Scientist: The target is the twitching motility protein PilT from unclassified Euryarchaeota, possibly a single domain of it.

Target sequence: MIVILDSNALIMVFQFRINLESELNRILGSYEIVVPSTIKKELKTLKDKHAKIALSFSERYRTISANGNPDDSIIELAEKEKGVVVTNDRILKKRLREKNIPVVYLRGKNHLEIEGRV

Starting minibinder: HRVRRLLRRLARRFGEYPLRGDYRWVFEYMKRNPDDPDAEEILEELLEFVEEEVRAQEKRRASQ

This is the structural model for those sequences.
């Protein structure tokens, strides 16, 4: 199963000390984490103080080539691969829910929860 | 210079404590990429996270 990260999912690792893989291991069985190239480009331009360490950490995961708007590229990849998206963006979460794409998100600034069926 | 000292200090901490794998991954990545123009900033942040985890582990040992 493919797990797709957006920018804020990478940033939360450092912003809130979230152990991403520990949480995903608890929530999901077998998975592979991927990062769209559009998300790496977005991280390079963000002003968040953790964007640089998050970008370096993203090199741990396989990059998938993508084009266009970051949010659109996440939705397109999730549909194509029947993937799960990790995001804390309310607007993206709503769009994913409308398309029946499972979403993993931060709850209580200290853990991850999943919404939707994998 | 400063990047080298940060890497040395981090190496010592990773040798002394069982620290989170995501922190270790960033450390190993930065060892391979010491000329990254953001290396000093990234390693300073990483050291802050590592030292916080060290203090947490020491606190747990003291209360057991």
């Amino acid at each position: 199963m493919i797990v797709i990260l957006d920018s804020n999912a990478l940033i939360m690792v450092f912003q809130f000390r979230i152990n991403l893989e520990s949480e995903l291991n608890r929530i999901l069985g077998s998975y592979e984490i991927v990062v769209p190239s559009t998300i790496k480009k977005e991280l390079k331009t963000l002003k968040d103080k953790h964007a640089k360490i998050a970008l370096s950490f993203s090199e741990r995961y396989r990059t998938i080539s993508a084009n266009g708007n970051p949010d659109d590229s996440i939705i397109e990849l999730a549909e194509k691969e029947k993937g799960v998206v990790v995001t804390n963006d309310r607007i993206l979460k709503k769009r994913l829910r409308e398309k029946n794409i499972p979403v993993v998100y931060l709850r209580g600034k200290n853990h991850l929860e999943i919404e939707g069926r994998v | 210079h400063r990047v080298r000292r940060l890497l040395r200090r981090l190496a010592r901490r990773f040798g002394e404590y069982p620290l989170r794998g995501d922190y270790r991954w960033v450390f190993e990545y930065m060892k391979r990429n010491p000329d990254d123009p953001d290396a000093e900033e990234i390693l300073e942040e990483l050291l802050e996270f590592v030292e916080e985890e060290v203090r947490a582990q020491e606190k747990r040992r003291a209360s057991q």

Colleague: Every structure and binding effect we discuss is computed, not measured.

Scientist: The first round swaps the binder's aspartate 22 to glutamate. Asp22, in helix 2, rests against the target's Phe57. What happens?

Colleague: The swap is predicted to be very harmful. Glu22 touches the target's Asn19 instead, the pose shifts, and binder Trp25 leaves target Glu59 and Arg60. The longer side chain may not fit this arrangement, so we keep the starting design.

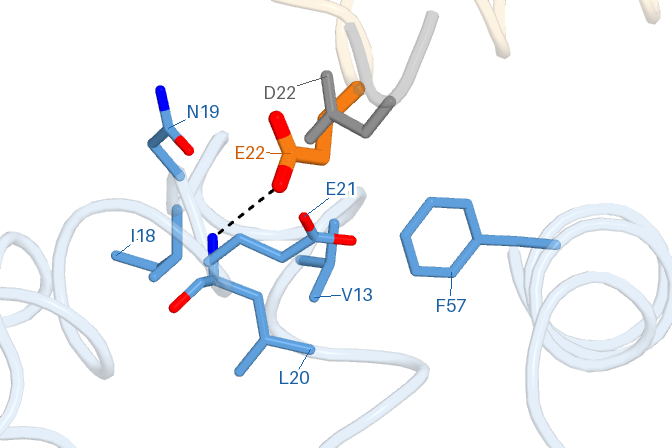
Aspartate 22 to glutamate near target Asn19 and Phe57, with the old side chain gray, the new one orange and target residues blue. In every panel, a dashed line is a polar contact in that particular model; the description keeps to bonds found in a majority of the models.

Scientist: What about valine 26 to tyrosine? Val26 also lies against the target's Phe57.

Colleague: That is predicted to be very harmful, and no reliable binding pose emerges. A large phenol ring probably cannot fit where the compact valine sits.

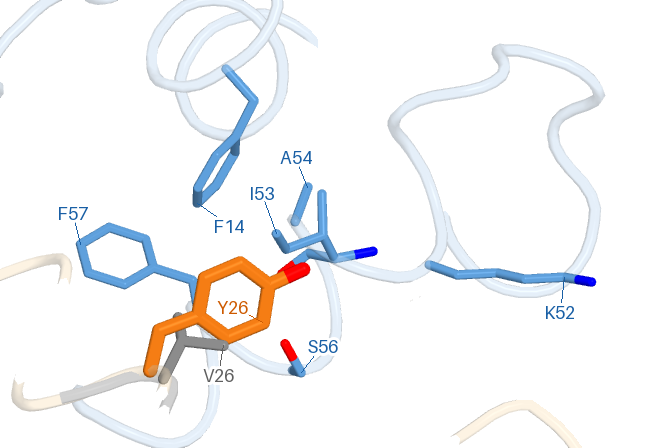
Valine 26 to tyrosine, laid onto the earlier pose, near target Phe14, Ile53 and Phe57.

Scientist: In helix 3, Glu45 hydrogen-bonds to the target's His50 and touches its Ile53. How does glutamate 45 to leucine fare?

Colleague: It is predicted to be helpful and becomes the current lead. Leu45 packs against His50, while binder Val26 gains contact with target Phe14 and Ile53. A nonpolar side chain seems to suit the edge of this hydrophobic patch better than a charge, even without the hydrogen bond.

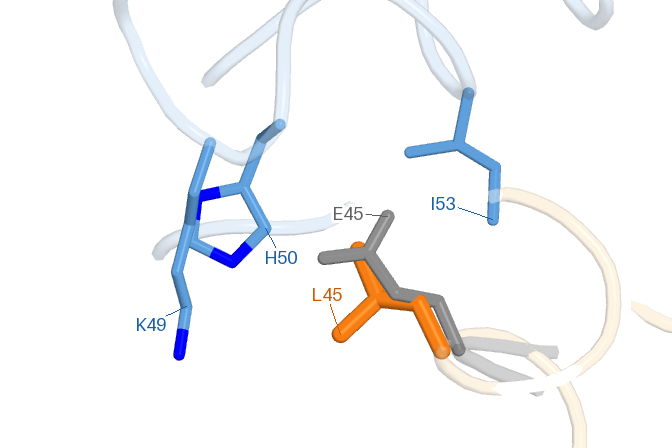
Glutamate 45 to leucine beside target Lys49, His50 and Ile53.

Scientist: Next is tryptophan 25 to aspartate. Trp25 covers the target's Phe57, Glu59 and Arg60.

Colleague: The prediction is very harmful, with no dependable pose. Aspartate likely leaves Phe57 uncovered and brings a negative charge near Glu59.

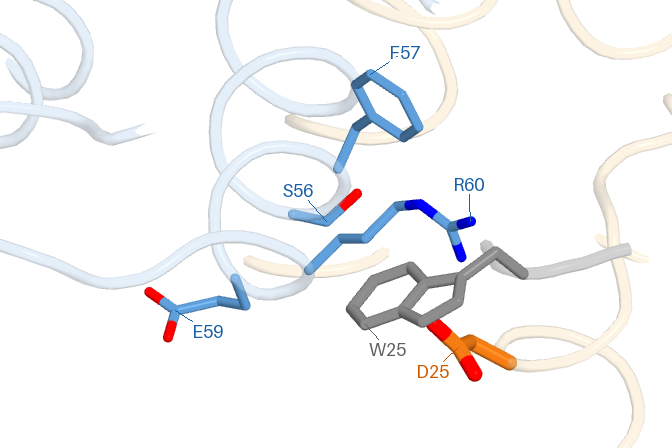
Tryptophan 25 to aspartate, laid onto the earlier pose, near target Phe57, Glu59 and Arg60.

Scientist: The binder's loop residue Arg20 hydrogen-bonds to the backbone of target Arg17 and Ile18, and touches Asn19. And arginine 20 to histidine?

Colleague: This too is predicted to be very harmful. His20 keeps the Asn19 contact but loses the hydrogen bonds, and a new salt bridge from binder Asp22 to target Arg60 does not compensate. Histidine presumably lacks the reach of arginine and its spread of hydrogen-bond donors.

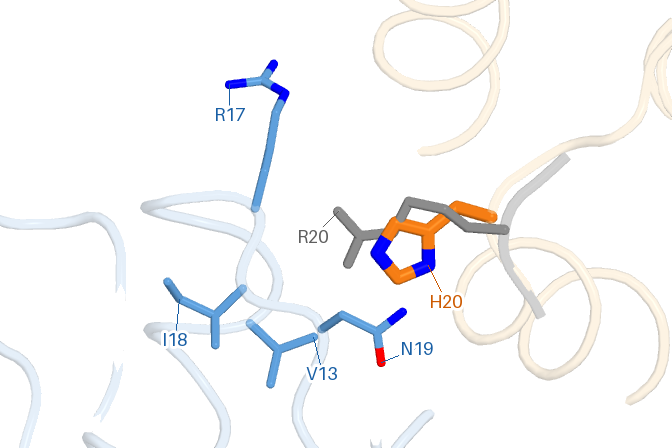
Arginine 20 to histidine near target Arg17, Ile18 and Asn19.

Scientist: In another binder loop, Asp38 forms a salt bridge with the target's Lys52. What does aspartate 38 to tryptophan do?

Colleague: It is predicted to be strongly harmful. Trp38 lies against target Lys47 and Lys52, but the salt bridge is gone and binder Glu41 no longer packs against Lys52. Bulk appears to be a poor substitute for a well-placed charge among these lysines.

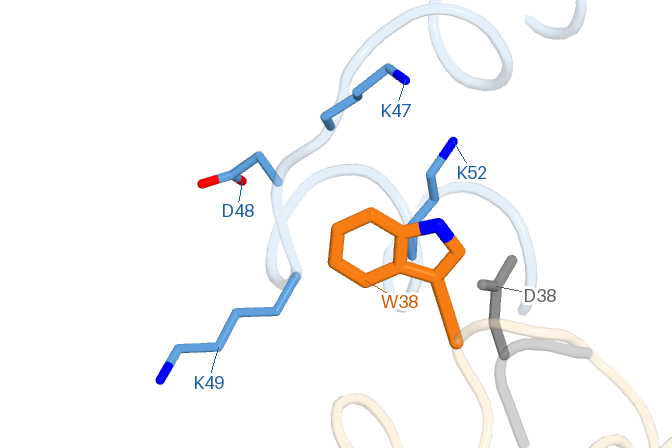
Aspartate 38 to tryptophan near target Lys47, Lys49 and Lys52.

Scientist: Leu45 in the current lead contacts the target's His50. Suppose we swap leucine 45 to valine.

Colleague: The predicted effect is harmful. Val45 touches target Ile53 instead, and binder Val26 loses target Phe14. Being nonpolar may not be enough here, since valine is shorter and less favorable in a helix. Leucine stays.

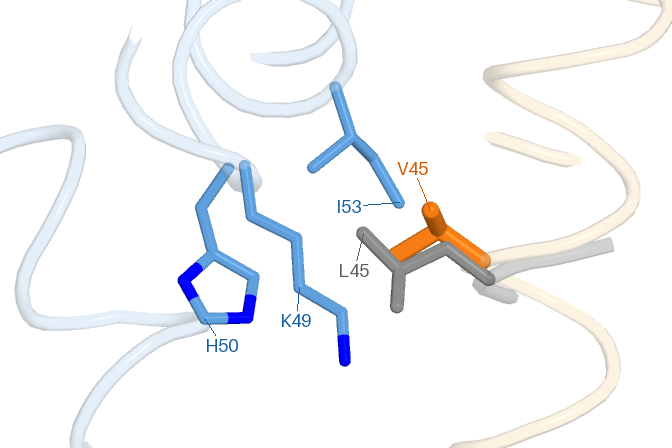
Leucine 45 to valine beside target His50 and Ile53.

Scientist: Back to Asp38 and its salt bridge with target Lys52. How about aspartate 38 to glutamate?

Colleague: That is predicted to be harmful, though less so than tryptophan. Glu38 still touches Lys52 but forms no salt bridge, and binder Val26 parts from target Phe14. The extra methylene may put the charge in the wrong place.

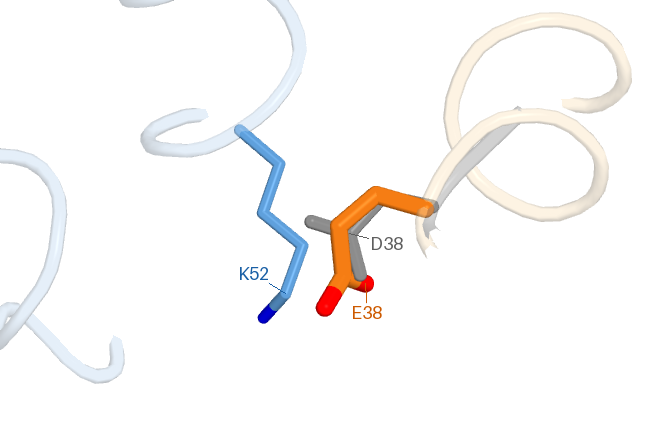
Aspartate 38 to glutamate next to target Lys52.

Scientist: Now isoleucine 42 to leucine. Ile42, in helix 3, sits against the target's Lys52 and Ile53.

Colleague: It is predicted to be very harmful. Leu42 touches the same residues, but binder Val26 loses target Phe14 and binder Leu45 loses target His50. Different branching might disturb neighboring packing, although the contacts do not explain so large an effect.

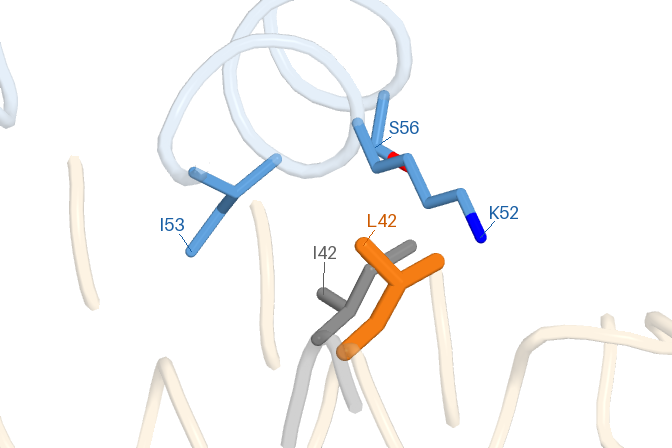
Isoleucine 42 to leucine near target Lys52, Ile53 and Ser56.

Scientist: What of tryptophan 25 to glutamate, replacing the ring over target Phe57, Glu59 and Arg60?

Colleague: Again the prediction is very harmful. Glu25 makes a salt bridge with Arg60 but gives up Phe57 and Glu59. Together with the aspartate result, this suggests that covering the surface matters more than pairing with the arginine.

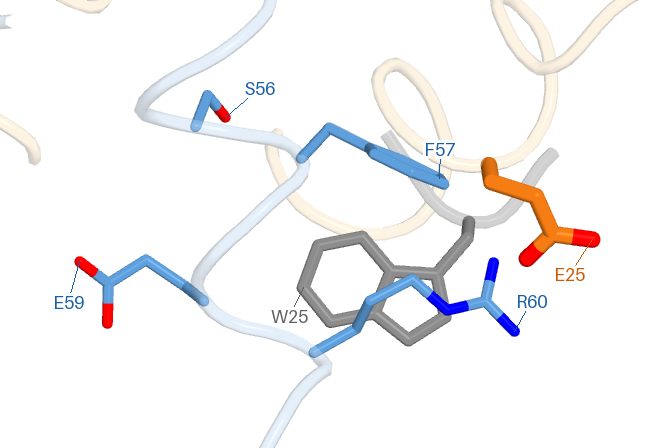
Tryptophan 25 to glutamate near target Phe57, Glu59 and Arg60.

Scientist: And tryptophan 25 to phenylalanine, where Trp25 has those same contacts?

Colleague: This is predicted to be helpful, so the current lead now carries Phe25 and Leu45. Phe25 keeps target Phe57, Glu59 and Arg60, although binder Val26 loses target Phe14 and binder Leu45 loses target His50. The smaller ring may supply the cover that the acids lack while fitting more easily, but the contacts alone don't account for the gain.

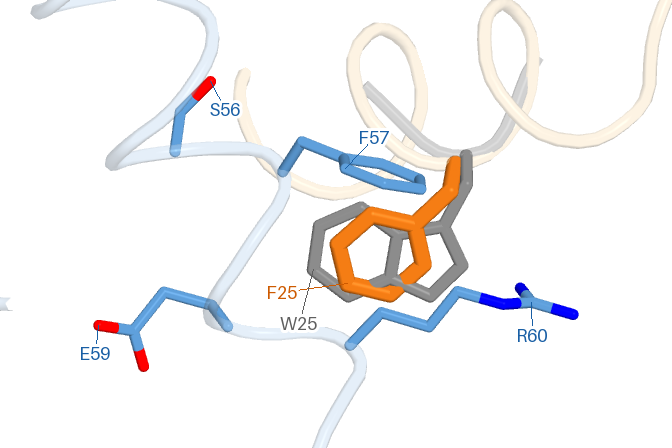
Tryptophan 25 to phenylalanine near target Phe57, Glu59 and Arg60.

Scientist: Phe49, in the binder's helix 3, touches target Phe14, Arg17 and Ile53. What comes of phenylalanine 49 to proline?

Colleague: It is predicted to be very harmful, leaving no trustworthy pose. Proline lacks the backbone hydrogen-bond donor a helix needs, so it probably distorts helix 3 as well as removing a large nonpolar contact.

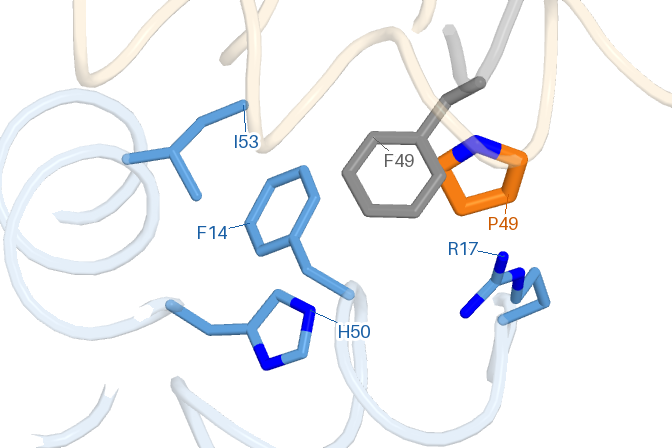
Phenylalanine 49 to proline, laid onto the earlier pose, near target Phe14, Arg17 and Ile53.

Scientist: This round repeats aspartate 22 to glutamate, on the current lead. Asp22 still contacts target Phe57.

Colleague: Here it is predicted to be harmless, with no real gain, so Asp22 stays. Glu22 holds on to Phe57 and adds target Val13 and Asn19. The contrast with the first round suggests that tolerance depends on the rest of the binder, though we can't tell whether Leu45, Phe25 or both are responsible.

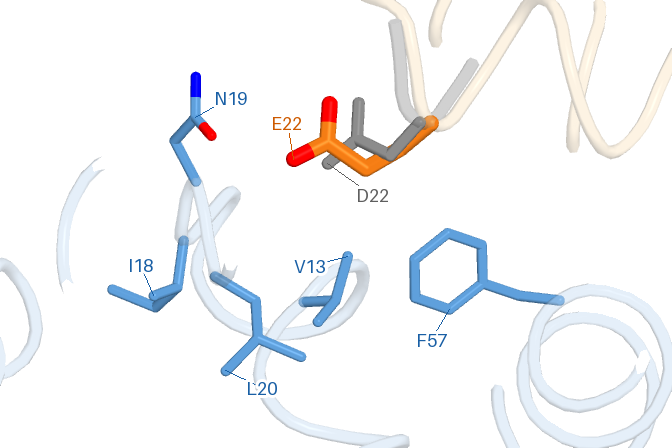
Aspartate 22 to glutamate near target Val13, Asn19 and Phe57.

Scientist: What about phenylalanine 49 to leucine? Phe49 is still against target Phe14, Arg17 and Ile53.

Colleague: The swap is predicted to be helpful and joins the current lead. Leu49 keeps Phe14 and Arg17 but lets go of Ile53. Elsewhere, binder Asp22, Val26 and Leu45 pick up target Val13, Phe14 and His50, respectively. Unlike proline, leucine suits a helix, and it may let the surfaces settle closer than phenylalanine does.

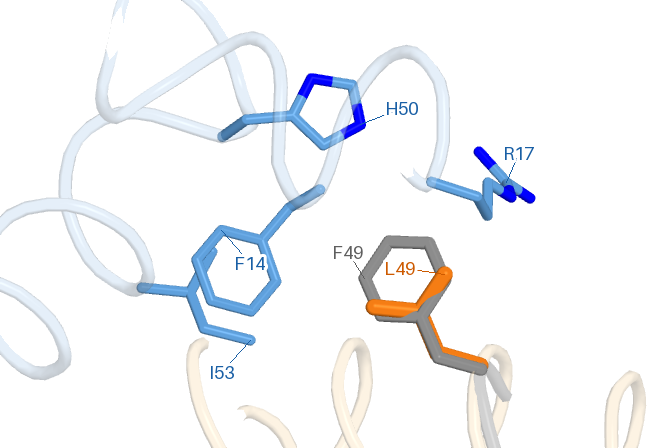
Phenylalanine 49 to leucine near target Phe14, Arg17 and Ile53.

Scientist: Tyr29, in helix 2, leans on the target's Ser56 and Glu59. How does tyrosine 29 to histidine do?

Colleague: The prediction is harmless, about level with the current lead, which keeps Tyr29. His29 retains both contacts and hydrogen-bonds to Ser56, while the backbone of binder Gly21 bonds to target Arg60. Either ring seems adequate at this polar edge, perhaps because the new bonds merely replace bonds to water.

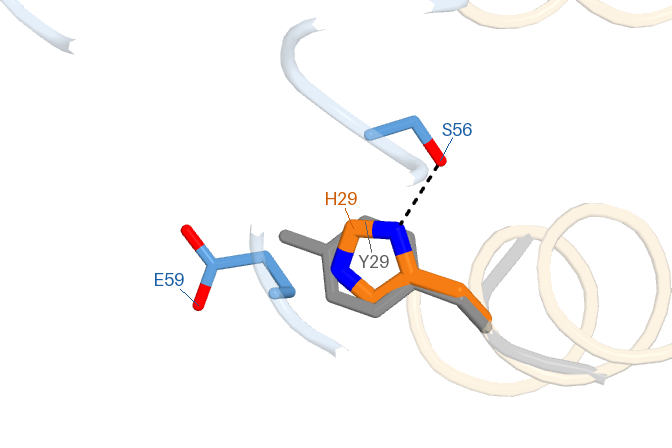
Tyrosine 29 to histidine beside target Ser56 and Glu59.

Scientist: With Leu49 in place, Asp22 touches target Val13 and Phe57. What does aspartate 22 to glutamate do now?

Colleague: It is again predicted to be harmless, but no better, and is not kept. Glu22 retains both contacts, adds target Asn19 and hydrogen-bonds to the backbone of target Leu20. However, binder Arg20 loses its bond to target Ile18, so gain and loss may cancel.

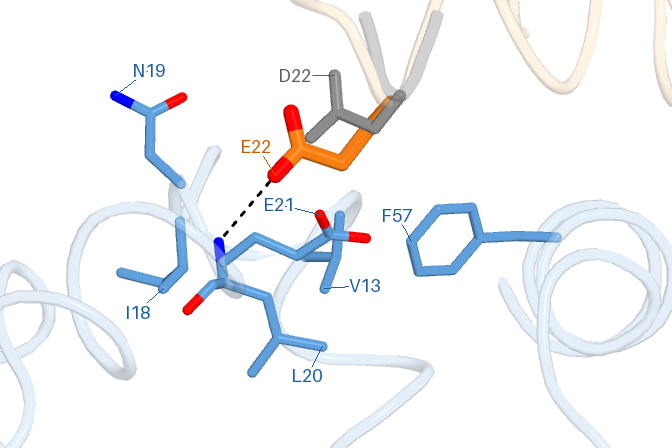
Aspartate 22 to glutamate near target Val13, Asn19, Leu20 and Phe57.

Scientist: Next door in the binder, Tyr23 lies against target Phe14. And tyrosine 23 to histidine?

Colleague: That one is predicted to be harmful. His23 still meets Phe14, but binder Leu49 loses target Arg17. A smaller, more polar ring is plausibly a poorer partner for this hydrophobic patch.

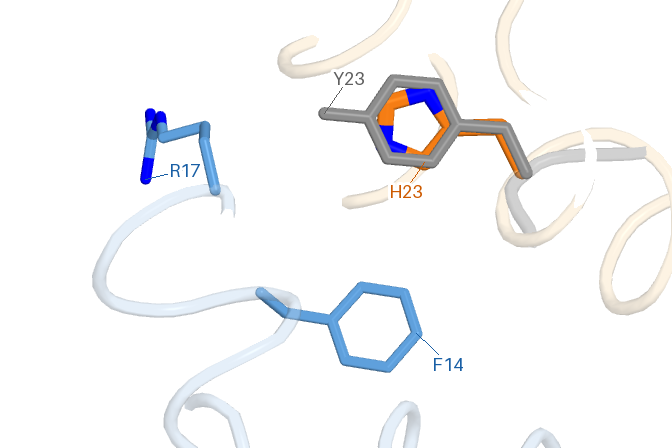
Tyrosine 23 to histidine near target Phe14 and Arg17.

Scientist: Glu52, in the binder's helix 3, forms a salt bridge with target Arg17. What about glutamate 52 to tryptophan?

Colleague: It is predicted to be harmful. Trp52 rests against Arg17 without the salt bridge, and binder Arg20 stops packing on that arginine. The charge pair likely contributes more than the ring can.

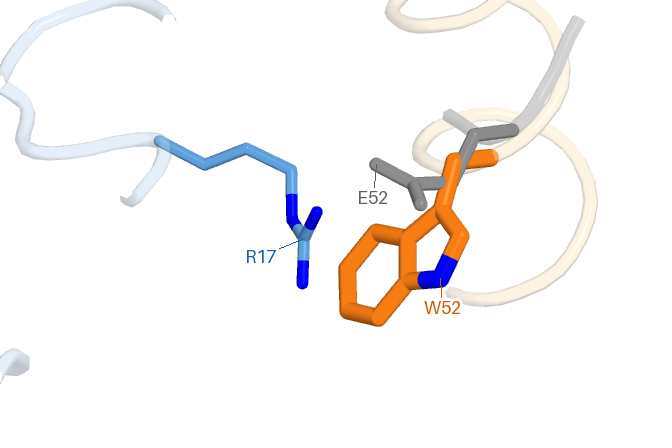
Glutamate 52 to tryptophan next to target Arg17.

Scientist: Which design comes out best overall?

Colleague: The one combining glutamate 45 to leucine, tryptophan 25 to phenylalanine and phenylalanine 49 to leucine. It is predicted to be far better than the start, with a confidently modelled interface.

Final sequence: HRVRRLLRRLARRFGEYPLRGDYRFVFEYMKRNPDDPDAEEILELLLELVEEEVRAQEKRRASQ

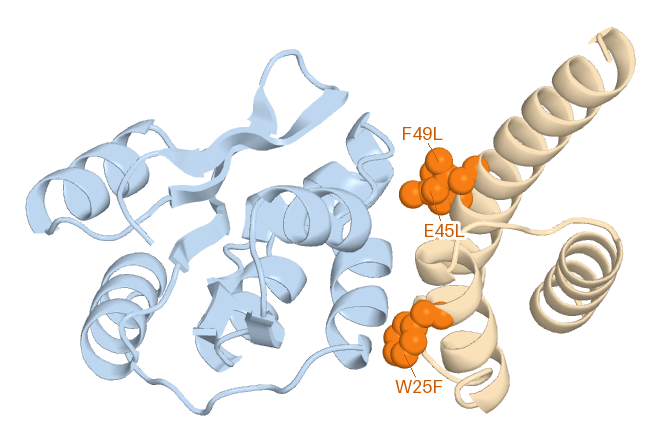
The final complex, with the target pale blue, the binder pale orange and the side chains that differ from the start as orange spheres.

Scientist: So what does this target want from a binder?

Colleague: The predictions favor well-fitted nonpolar side chains over the target's Phe14, Ile53 and Phe57. On the binder, that means phenylalanine at 25, a compact valine at 26, isoleucine at 42, leucines at 45, 46 and 49, and tyrosine at 23. Around that patch, they favor binder Arg20 reaching the backbone of target Arg17 and Ile18, binder Asp38 beside target Lys52, and binder Glu52 paired with target Arg17. Binder position 29 accepts tyrosine or histidine, while 22 tolerates glutamate only in the improved designs.

They argue against acids at binder position 25, a bulky ring at 26, proline within helix 3, and tryptophan in place of the acids at 38 and 52. Even conservative swaps at 38, 42 and 45 are predicted to weaken binding, so exact shape appears to matter as much as chemical class.